Designing a minibinder for bacterial ribosomal protein bL21

The target is the bacterial large ribosomal subunit protein bL21.

Target sequence: MFAVFQAGGHQYRVAQGDTLTIDFLEGKSEGDVVSFSNVMLVGGDKTSVGAPFVAGATVEGIVKKQGFNDKVLVFKFKRRKDYKRTRGHKQPVTTIEISGIKL

Starting binder sequence: QSLFERTERMYSELSRQARRHGVDLEPYTPGALAAPRAASSREGLIEFLALVWIQLIMAFRQTSSRRFRRYLRRNIARAERMLREMGVEIRR

Here is the predicted structure of the unmutated complex.
């Protein structure tokens, strides 16, 4: 059984037990239960397709981590003034374990 | 032609038609892994086709063009038929 839900302008395909990293959820802490109701598709023995969302469907998860994703550091040298500039870009993210898909 | 090839063609044509008619389908765009998964499994193909069907429905709701609506009705019917061939029942 899997679901596709929409959050933060993105779509996520999940099954129970999956770990998912999404855009940072403000006001949440590790161990908090989160629920997503913008479920576009629930697949399994029977498939429910929303228009755009399946009425009454939710994806539930537990916050595992609040933090930043790791980025490949882009290292650039400027020749002229003999300085090095390293620019790291970290995105705030929330890691969630999917606890269930409810119809 | 396979169901995957028919679905991919439908998605490509819908993308062109939406652009032509000024309809933004970005919020309903299938994820980057939808097409590769659709090429390798029945479950993935059901997912991809269902997402294309959702785009068709959302385009239909966004446009007032009668010509575009006619195109959309035809392709909604085609997508629903293809889903039924795969054992999927659509609820609206």
């Amino acid at each position: 059984m899997f679901a596709v839900f929409q959050a933060g302008g993105h779509q996520y395909r999940v099954a129970q037990g999956d770990t998912l990293t999404i855009d940072f959820l403000e006001g949440k802490s590790e161990g908090d239960v989160v629920s997503f109701s913008n479920v576009m598709l629930v697949g399994g023995d029977k498939t429910s397709v929303g228009a755009p969302f399946v009425a009454g469907a939710t994806v539930e998860g537990i916050v595992k981590k609040q933090g930043f994703n790791d980025k490949v550091l882009v290292f650039k040298f400027k020749r002229r003034k003999d300085y090095k500039r390293t620019r790291g870009h970290k995105q705030p993210v929330t890691t969630i374990e999917i606890s269930g898909i409810k119809l | 032609q396979s169901l995957f090839e028919r679905t991919e063609r439908m998605y490509s044509e819908l993308s062109r038609q939406a652009r032509r008619h000024g309809v933004d389908l970005e919020p309903y765009t299938p994820g980057a892994l939808a097409a590769p998964r659709a090429a390798s499994s029945r479950e993935g193909l059901i997912e991809f086709l269902a997402l294309v069907w959702i785009q068709l429905i959302m385009a239909f709701r966004q446009t007032s063009s009668r010509r575009f609506r006619r195109y959309l009705r035809r392709n909604i019917a085609r997508a629903e038929r293809m889903l039924r061939e795969m054992g999927v029942e659509i609820r609206r």

Every structure and every effect on binding described here is predicted by computation, not measured.

1. Q: The binder's Glu43, in helix 3, lies against target Phe2 and forms a salt bridge with target Arg13, while its Ile57 grazes target Ala51. What do E43Q and I57W do together? A: The pair is expected to hurt greatly, and the starting design remains the running best. The candidate cannot be placed reliably on the target. The lost charge or the bulky tryptophan could be responsible, but their effects are not separated.

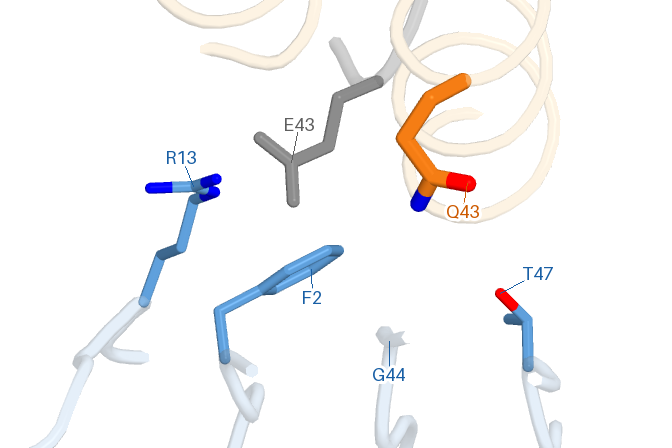
E43Q, with the old side chain in gray, the new one in orange, and target Phe2, Arg13, Gly44 and Thr47 in blue. Only one of the repeated predictions is pictured each time, with dashes for its possible hydrogen bonds; some don't hold up in repeat predictions, and the text doesn't count them.

2. Q: In helix 3, binder Trp53 rests on target Val49 and Ala51, and binder Ile57 only brushes that alanine. How do W53Y and I57V fare? A: The calculation favors them, and both are carried forward. Tyr53 keeps the same partners, while Val57 settles against target Ala51 and Pro52. Binder Glu26, Met58 and Arg61 gain contacts with target Gln11, Met40 and Pro52, respectively, although binder Pro27 loses its backbone hydrogen bonds and Glu43 leaves target Phe2. The smaller side chains may let the helix sit closer, but neither can be credited alone.

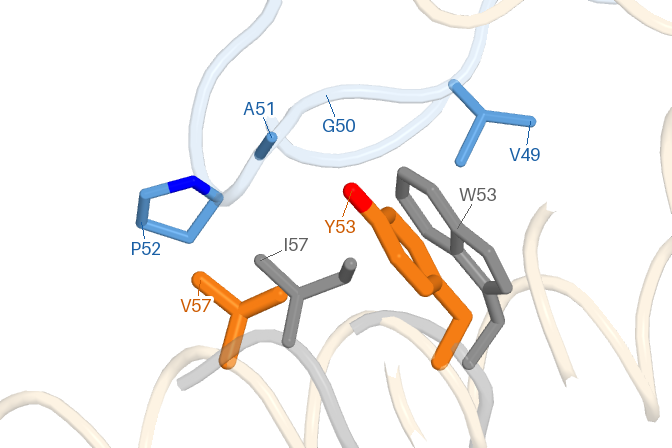
W53Y and I57V beside target Val49, Gly50, Ala51 and Pro52.

3. Q: Arg91, in the binder's C-terminal tail, pairs its backbone with that of target Val49 and leans on target Val54. Does R91N make a difference? A: The calculation is essentially indifferent, so Arg91 stays. Asn91 keeps both interactions and adds a hydrogen bond to the backbone of target Ala55, while binder Glu26 loses touch with target Gln11. The backbone pairing apparently does not require arginine.

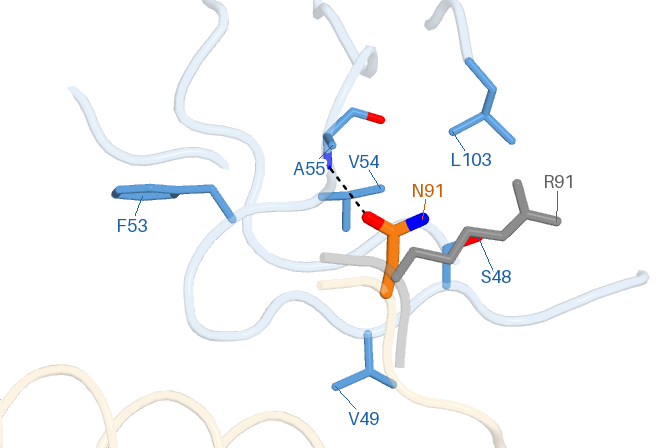
R91N among target residues including Val49, Val54 and Ala55.

4. Q: Binder Ile54, in helix 3, meets a nonpolar patch formed by target Met40, Val49 and Pro52. What comes of I54L? A: It is expected to help and joins the running best. Leu54 covers the same patch. In the binder's tail, Glu89 gains a backbone hydrogen bond with target Thr47 and a hydrogen bond to target Ser48, while elsewhere binder Glu26 parts from target Gln11. Leucine is the same size but branches farther from the backbone, which may suit both the helix and the patch.

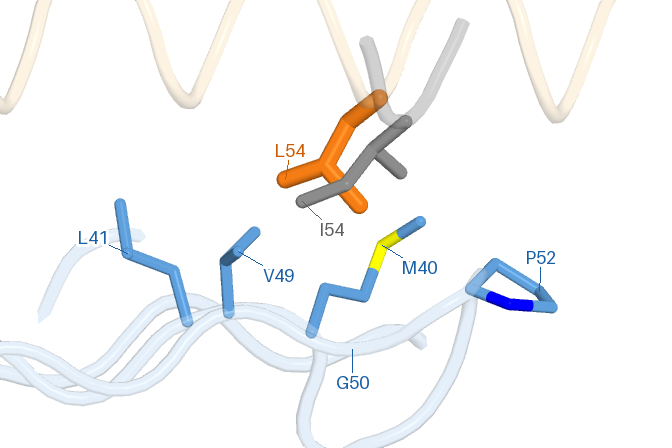
I54L with target Met40, Leu41, Val49, Gly50 and Pro52.

5. Q: Ile90, in the binder's tail, sits against target Val49. What happens with I90Y? A: This candidate is strongly disfavored by the calculation and is dropped. The binder shifts, and Tyr90 lies on target Thr47 instead. Binder Ala50 loses target Leu41 and Val49, which now meet binder Leu54 and Val57, respectively. The aromatic ring probably does not fit where isoleucine does, forcing the interface to rearrange.

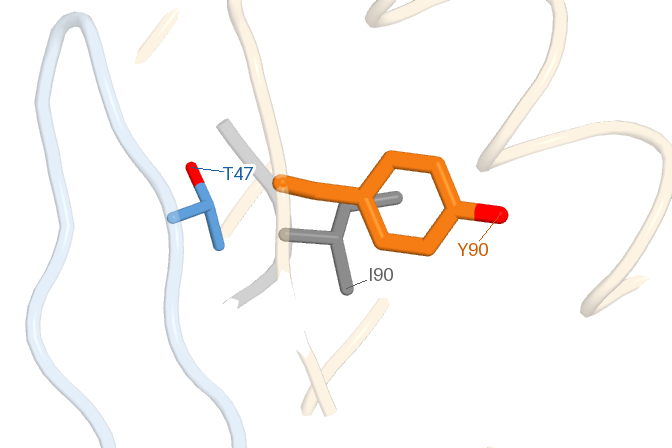
I90Y near target Thr47, with the old binder laid onto the new pose.

6. Q: Binder Ile76, in helix 4, has no lasting contact with the target. How does I76L compare with the running best? A: It is expected to make little difference and is not kept. Leu76 also stays off the target, and the binder's fold presumably accommodates either isomer.

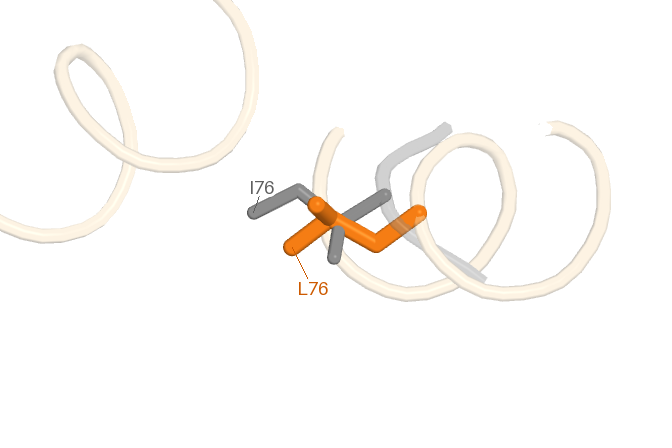
I76L, with no target residue close enough to draw.

7. Q: In helix 3, binder Glu47 touches target Phe2 and Arg13 and forms a salt bridge with the latter. What does E47Q do? A: The substitution is expected to hurt, so Glu47 remains. Gln47 keeps only the contact with Phe2. Glutamine has nearly the shape of glutamate but no charge, which points to the salt bridge as the important loss. Binder Arg37 is no longer near the like charge of target Arg13, but any relief seems too small to compensate.

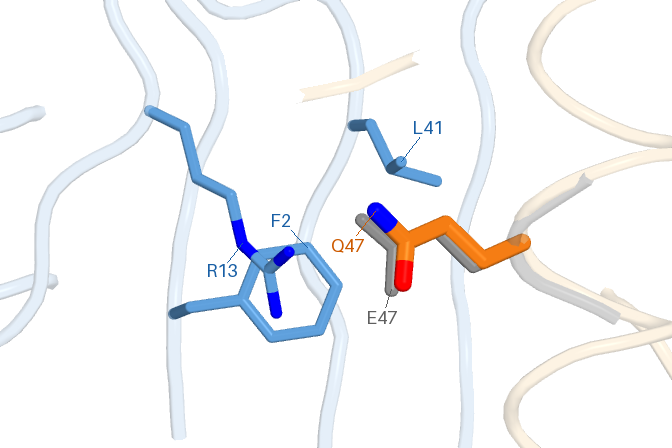
E47Q beside target Phe2, Arg13 and Leu41.

8. Q: Binder Glu13, in helix 1, has no consistent partner on the target. What follows from reversing its charge with E13R? A: The candidate comes out about level in the calculation, and Glu13 stays. The new arginine finds no partner either, suggesting that charge matters little here.

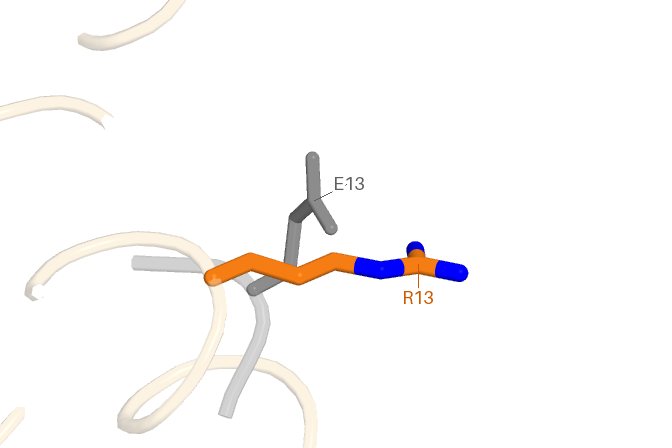
E13R on the binder, with no target residue in drawing range.

9. Q: In the binder's tail, Glu89 pairs backbones with target Thr47 and Val49 and hydrogen-bonds to target Ser48. Binder Arg91 pairs with target Val49 and Ala55 and touches target Val54. How do E89Q and R91K fare together? A: They are disfavored by the calculation, and neither is kept. Gln89 only skims its former partners. Lys91 rests on target Ser48 and pairs with target Val49 and Ala51, while binder Val57 loses Ala51. The tail seems to slip along the target loop, though either substitution could be the cause.

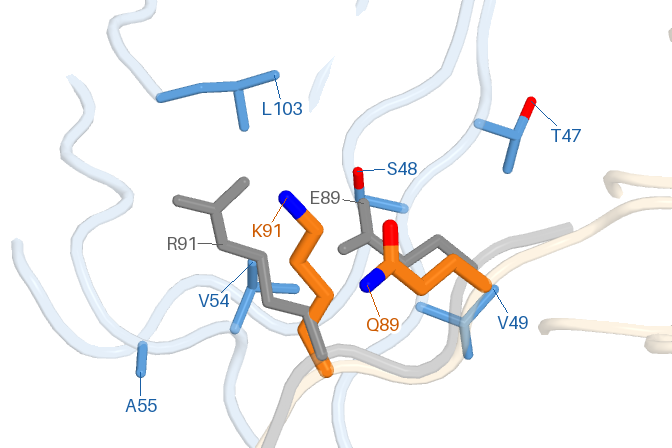
E89Q and R91K with target Thr47, Ser48, Val49, Val54, Ala55 and Leu103.

10. Q: Binder Val57, in helix 3, nestles against target Ala51 and Pro52. What is the effect of V57A? A: It is expected to hurt badly, and Val57 is retained. Ala57 makes no lasting contact, and the binder's tail loses hydrogen bonds from Glu89 to target Ser48 and from the Arg91 backbone to target Ala55. A methyl group is probably too short to fill this space. Since the earlier isoleucine makes only glancing contact, fit may matter more than sheer size.

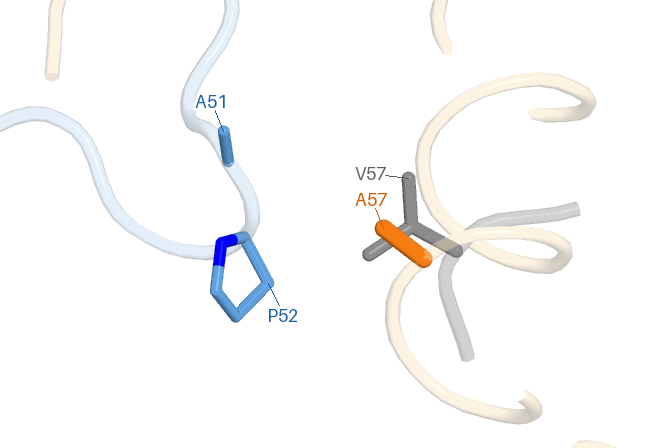
V57A next to target Ala51 and Pro52.

11. Q: Binder Met58, in helix 3, lies on target Met40 and Pro52, and binder Ile90 on target Val49. What about M58H with I90Y? A: The calculation strongly disfavors the combination, which is discarded. No dependable bound arrangement emerges. Histidine may be too polar for this patch, but I90Y is already strongly disfavored alone, so little can be concluded about M58H.

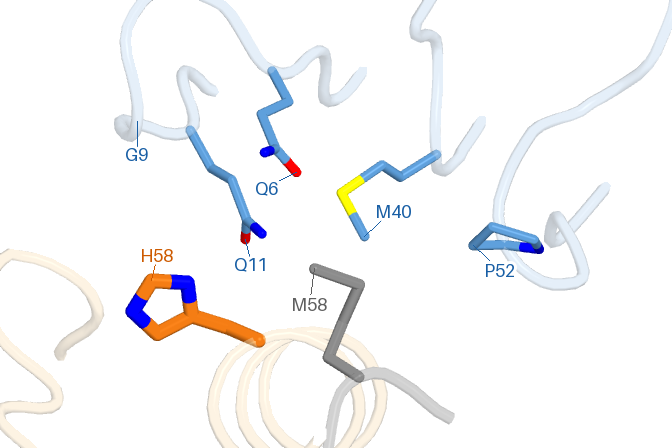
M58H with target Gln6, Gly9, Gln11, Met40 and Pro52.

12. Q: Val88, near the start of the binder's tail, touches target Thr47 and Val49. How does V88F turn out? A: It is expected to hurt severely, so Val88 stays. The binder's position on the target becomes uncertain, leaving no new contacts to interpret. Plausibly, the phenyl ring crowds a spot where the two backbones must approach closely.

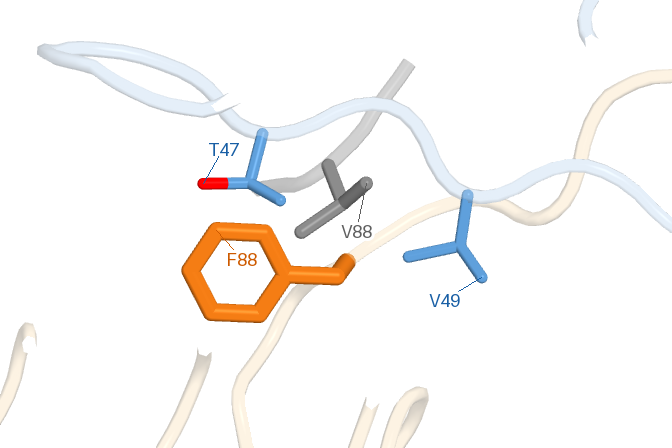
V88F beside target Thr47 and Val49.

13. Q: Binder Gly31, in helix 2, makes no persistent contact with the target. Does G31L change anything? A: It is favored by the calculation and enters the running best. Leu31 itself stays off the target, but binder Pro30 now meets target Val4 and Gln11, and binder Leu51 reaches target Leu41. Replacing flexible glycine with a good helix former may steady this segment and position other residues for contact.

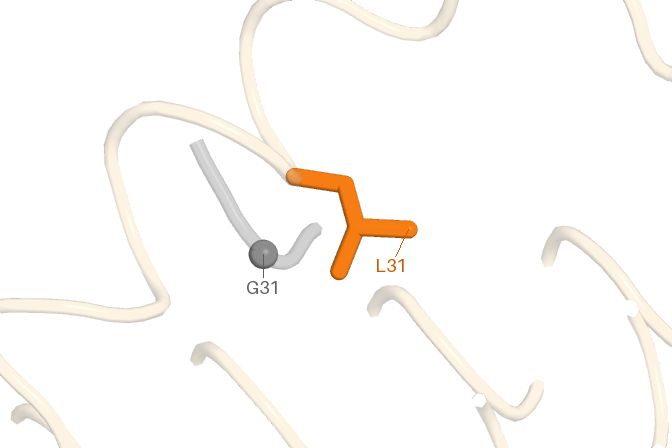
G31L, with the old binder laid onto the new pose and no target residue near enough to draw.

14. Q: Binder Gln17, in helix 1, lacks a regular target contact. What does Q17K bring? A: No appreciable change is predicted, and the running best stands. Lys17 does not engage the target either, so its added charge probably has nothing there to act on.

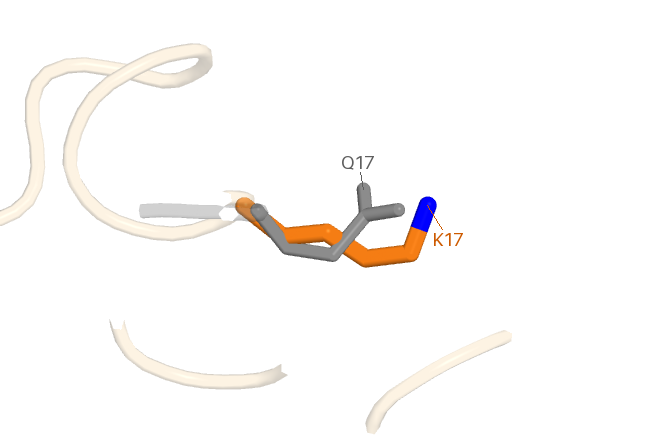
Q17K, with no target residue close enough to show.

15. Q: Neither binder Leu3, in helix 1, nor binder Met86, in helix 4, reliably touches the target. How do L3A and M86L fare? A: Together they are expected to be roughly neutral, and neither is adopted. Both new residues remain outside the interface, which may explain the tolerance.

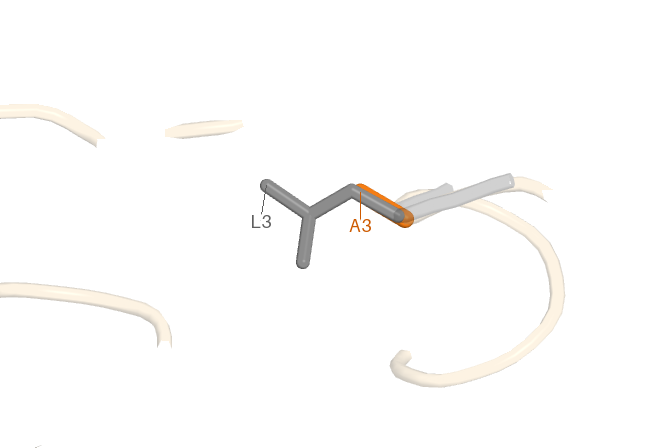
L3A, with no target residue within drawing distance.

16. Q: Binder Asn75, in helix 4, holds no stable contact with the target. What results from N75E? A: The calculation has no clear preference, so Asn75 stays. Glu75 gains no target partner, and a negative charge seems to offer little without one.

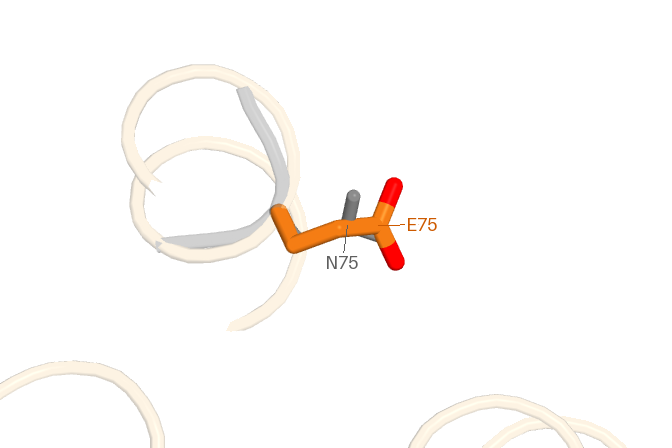
N75E, with no target residue near enough to appear.

17. Q: In helix 3, binder Glu47 touches target Phe2 and forms its salt bridge with target Arg13, while binder Met58 covers target Met40 and Pro52. What do E47Y and M58L do? A: The pair is expected to hurt and is set aside. Tyr47 lies against target Phe2, Arg13 and Leu41 but forms no salt bridge, and Leu58 keeps methionine's partners. Binder Pro30 loses target Gln11, and binder Leu51 loses target Leu41. As with E47Q, the missing charge is a likely cause, although M58L may contribute.

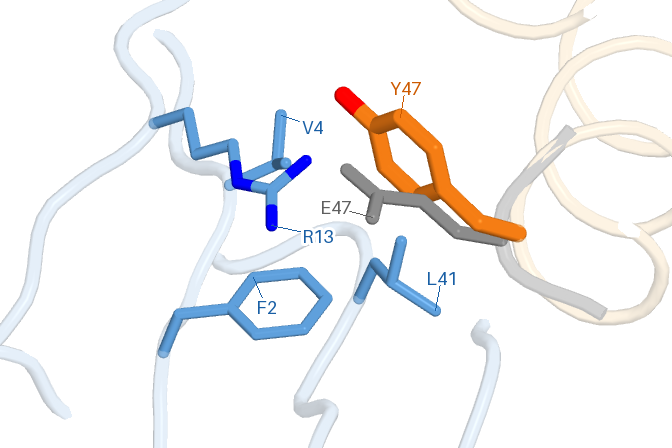
E47Y with target Phe2, Val4, Arg13 and Leu41.

18. Q: Binder Gln55 is in helix 3 but has no sustained contact with the target. What is the effect of Q55N? A: It is disfavored by the calculation, and Gln55 is kept. Asn55 also stays clear of the target, so contacts do not explain the result. Asparagine is a poorer helix former and might unsettle the main binding helix.

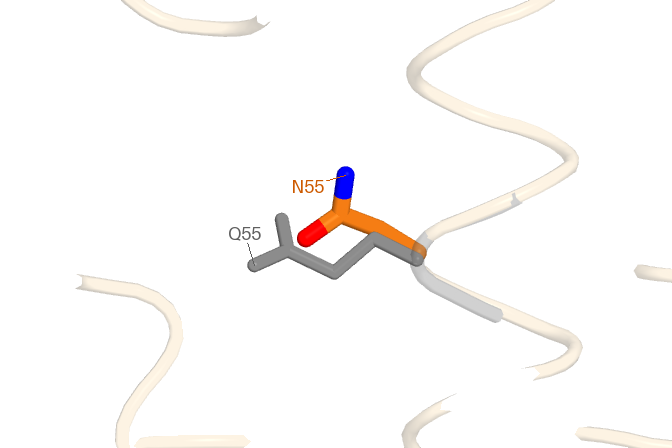
Q55N, with no target residue close enough to include.

The overall best is candidate 13, which carries G31L, W53Y, I54L and I57V. The calculation strongly favors it over the starting design and predicts its interface with confidence.

Final binder sequence: QSLFERTERMYSELSRQARRHGVDLEPYTPLALAAPRAASSREGLIEFLALVYLQLVMAFRQTSSRRFRRYLRRNIARAERMLREMGVEIRR

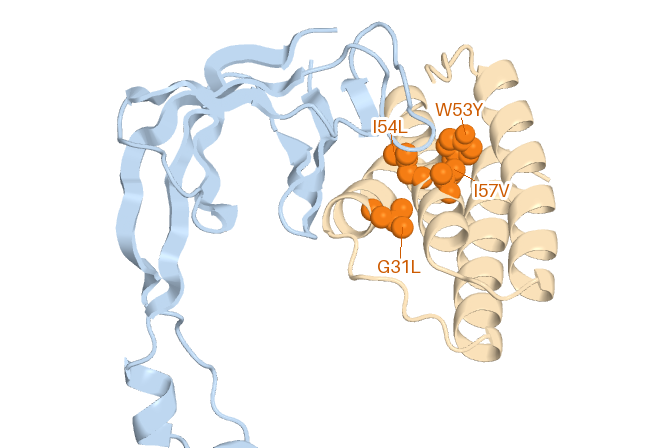
The whole final complex, with the target in pale blue, the binder in pale orange and the side chains that differ from the start as orange spheres.

For this target, the predictions favor a helix with a closely fitting nonpolar face laid over target Met40, Leu41, Val49, Ala51 and Pro52. Binder Ala50, Leu51, Tyr53, Leu54, Val57 and Met58 supply that face. Leucine is preferred to isoleucine at position 54, and tyrosine at 53 with valine at 57 is preferred to the larger original pair. Beside this patch, the predictions favor a negative charge at binder position 47, opposite target Arg13.

They also favor a tail in which binder Glu89 and Arg91 pair backbones with the target loop at Thr47, Val49 and Ala55, with the branched aliphatic side chains of binder Val88 and Ile90 alongside. Asparagine is tolerated at 91. Off the interface, leucine at binder position 31 and glutamine at 55 are preferred to glycine and asparagine, perhaps because they support their helices.

The changes to avoid in the binder, according to the predictions, are aromatic rings at 88 or 90, alanine at 57, loss of the charge at 47, and the pairs E43Q with I57W and E89Q with R91K. The substitutions tried in helices 1 and 4 are expected to matter little.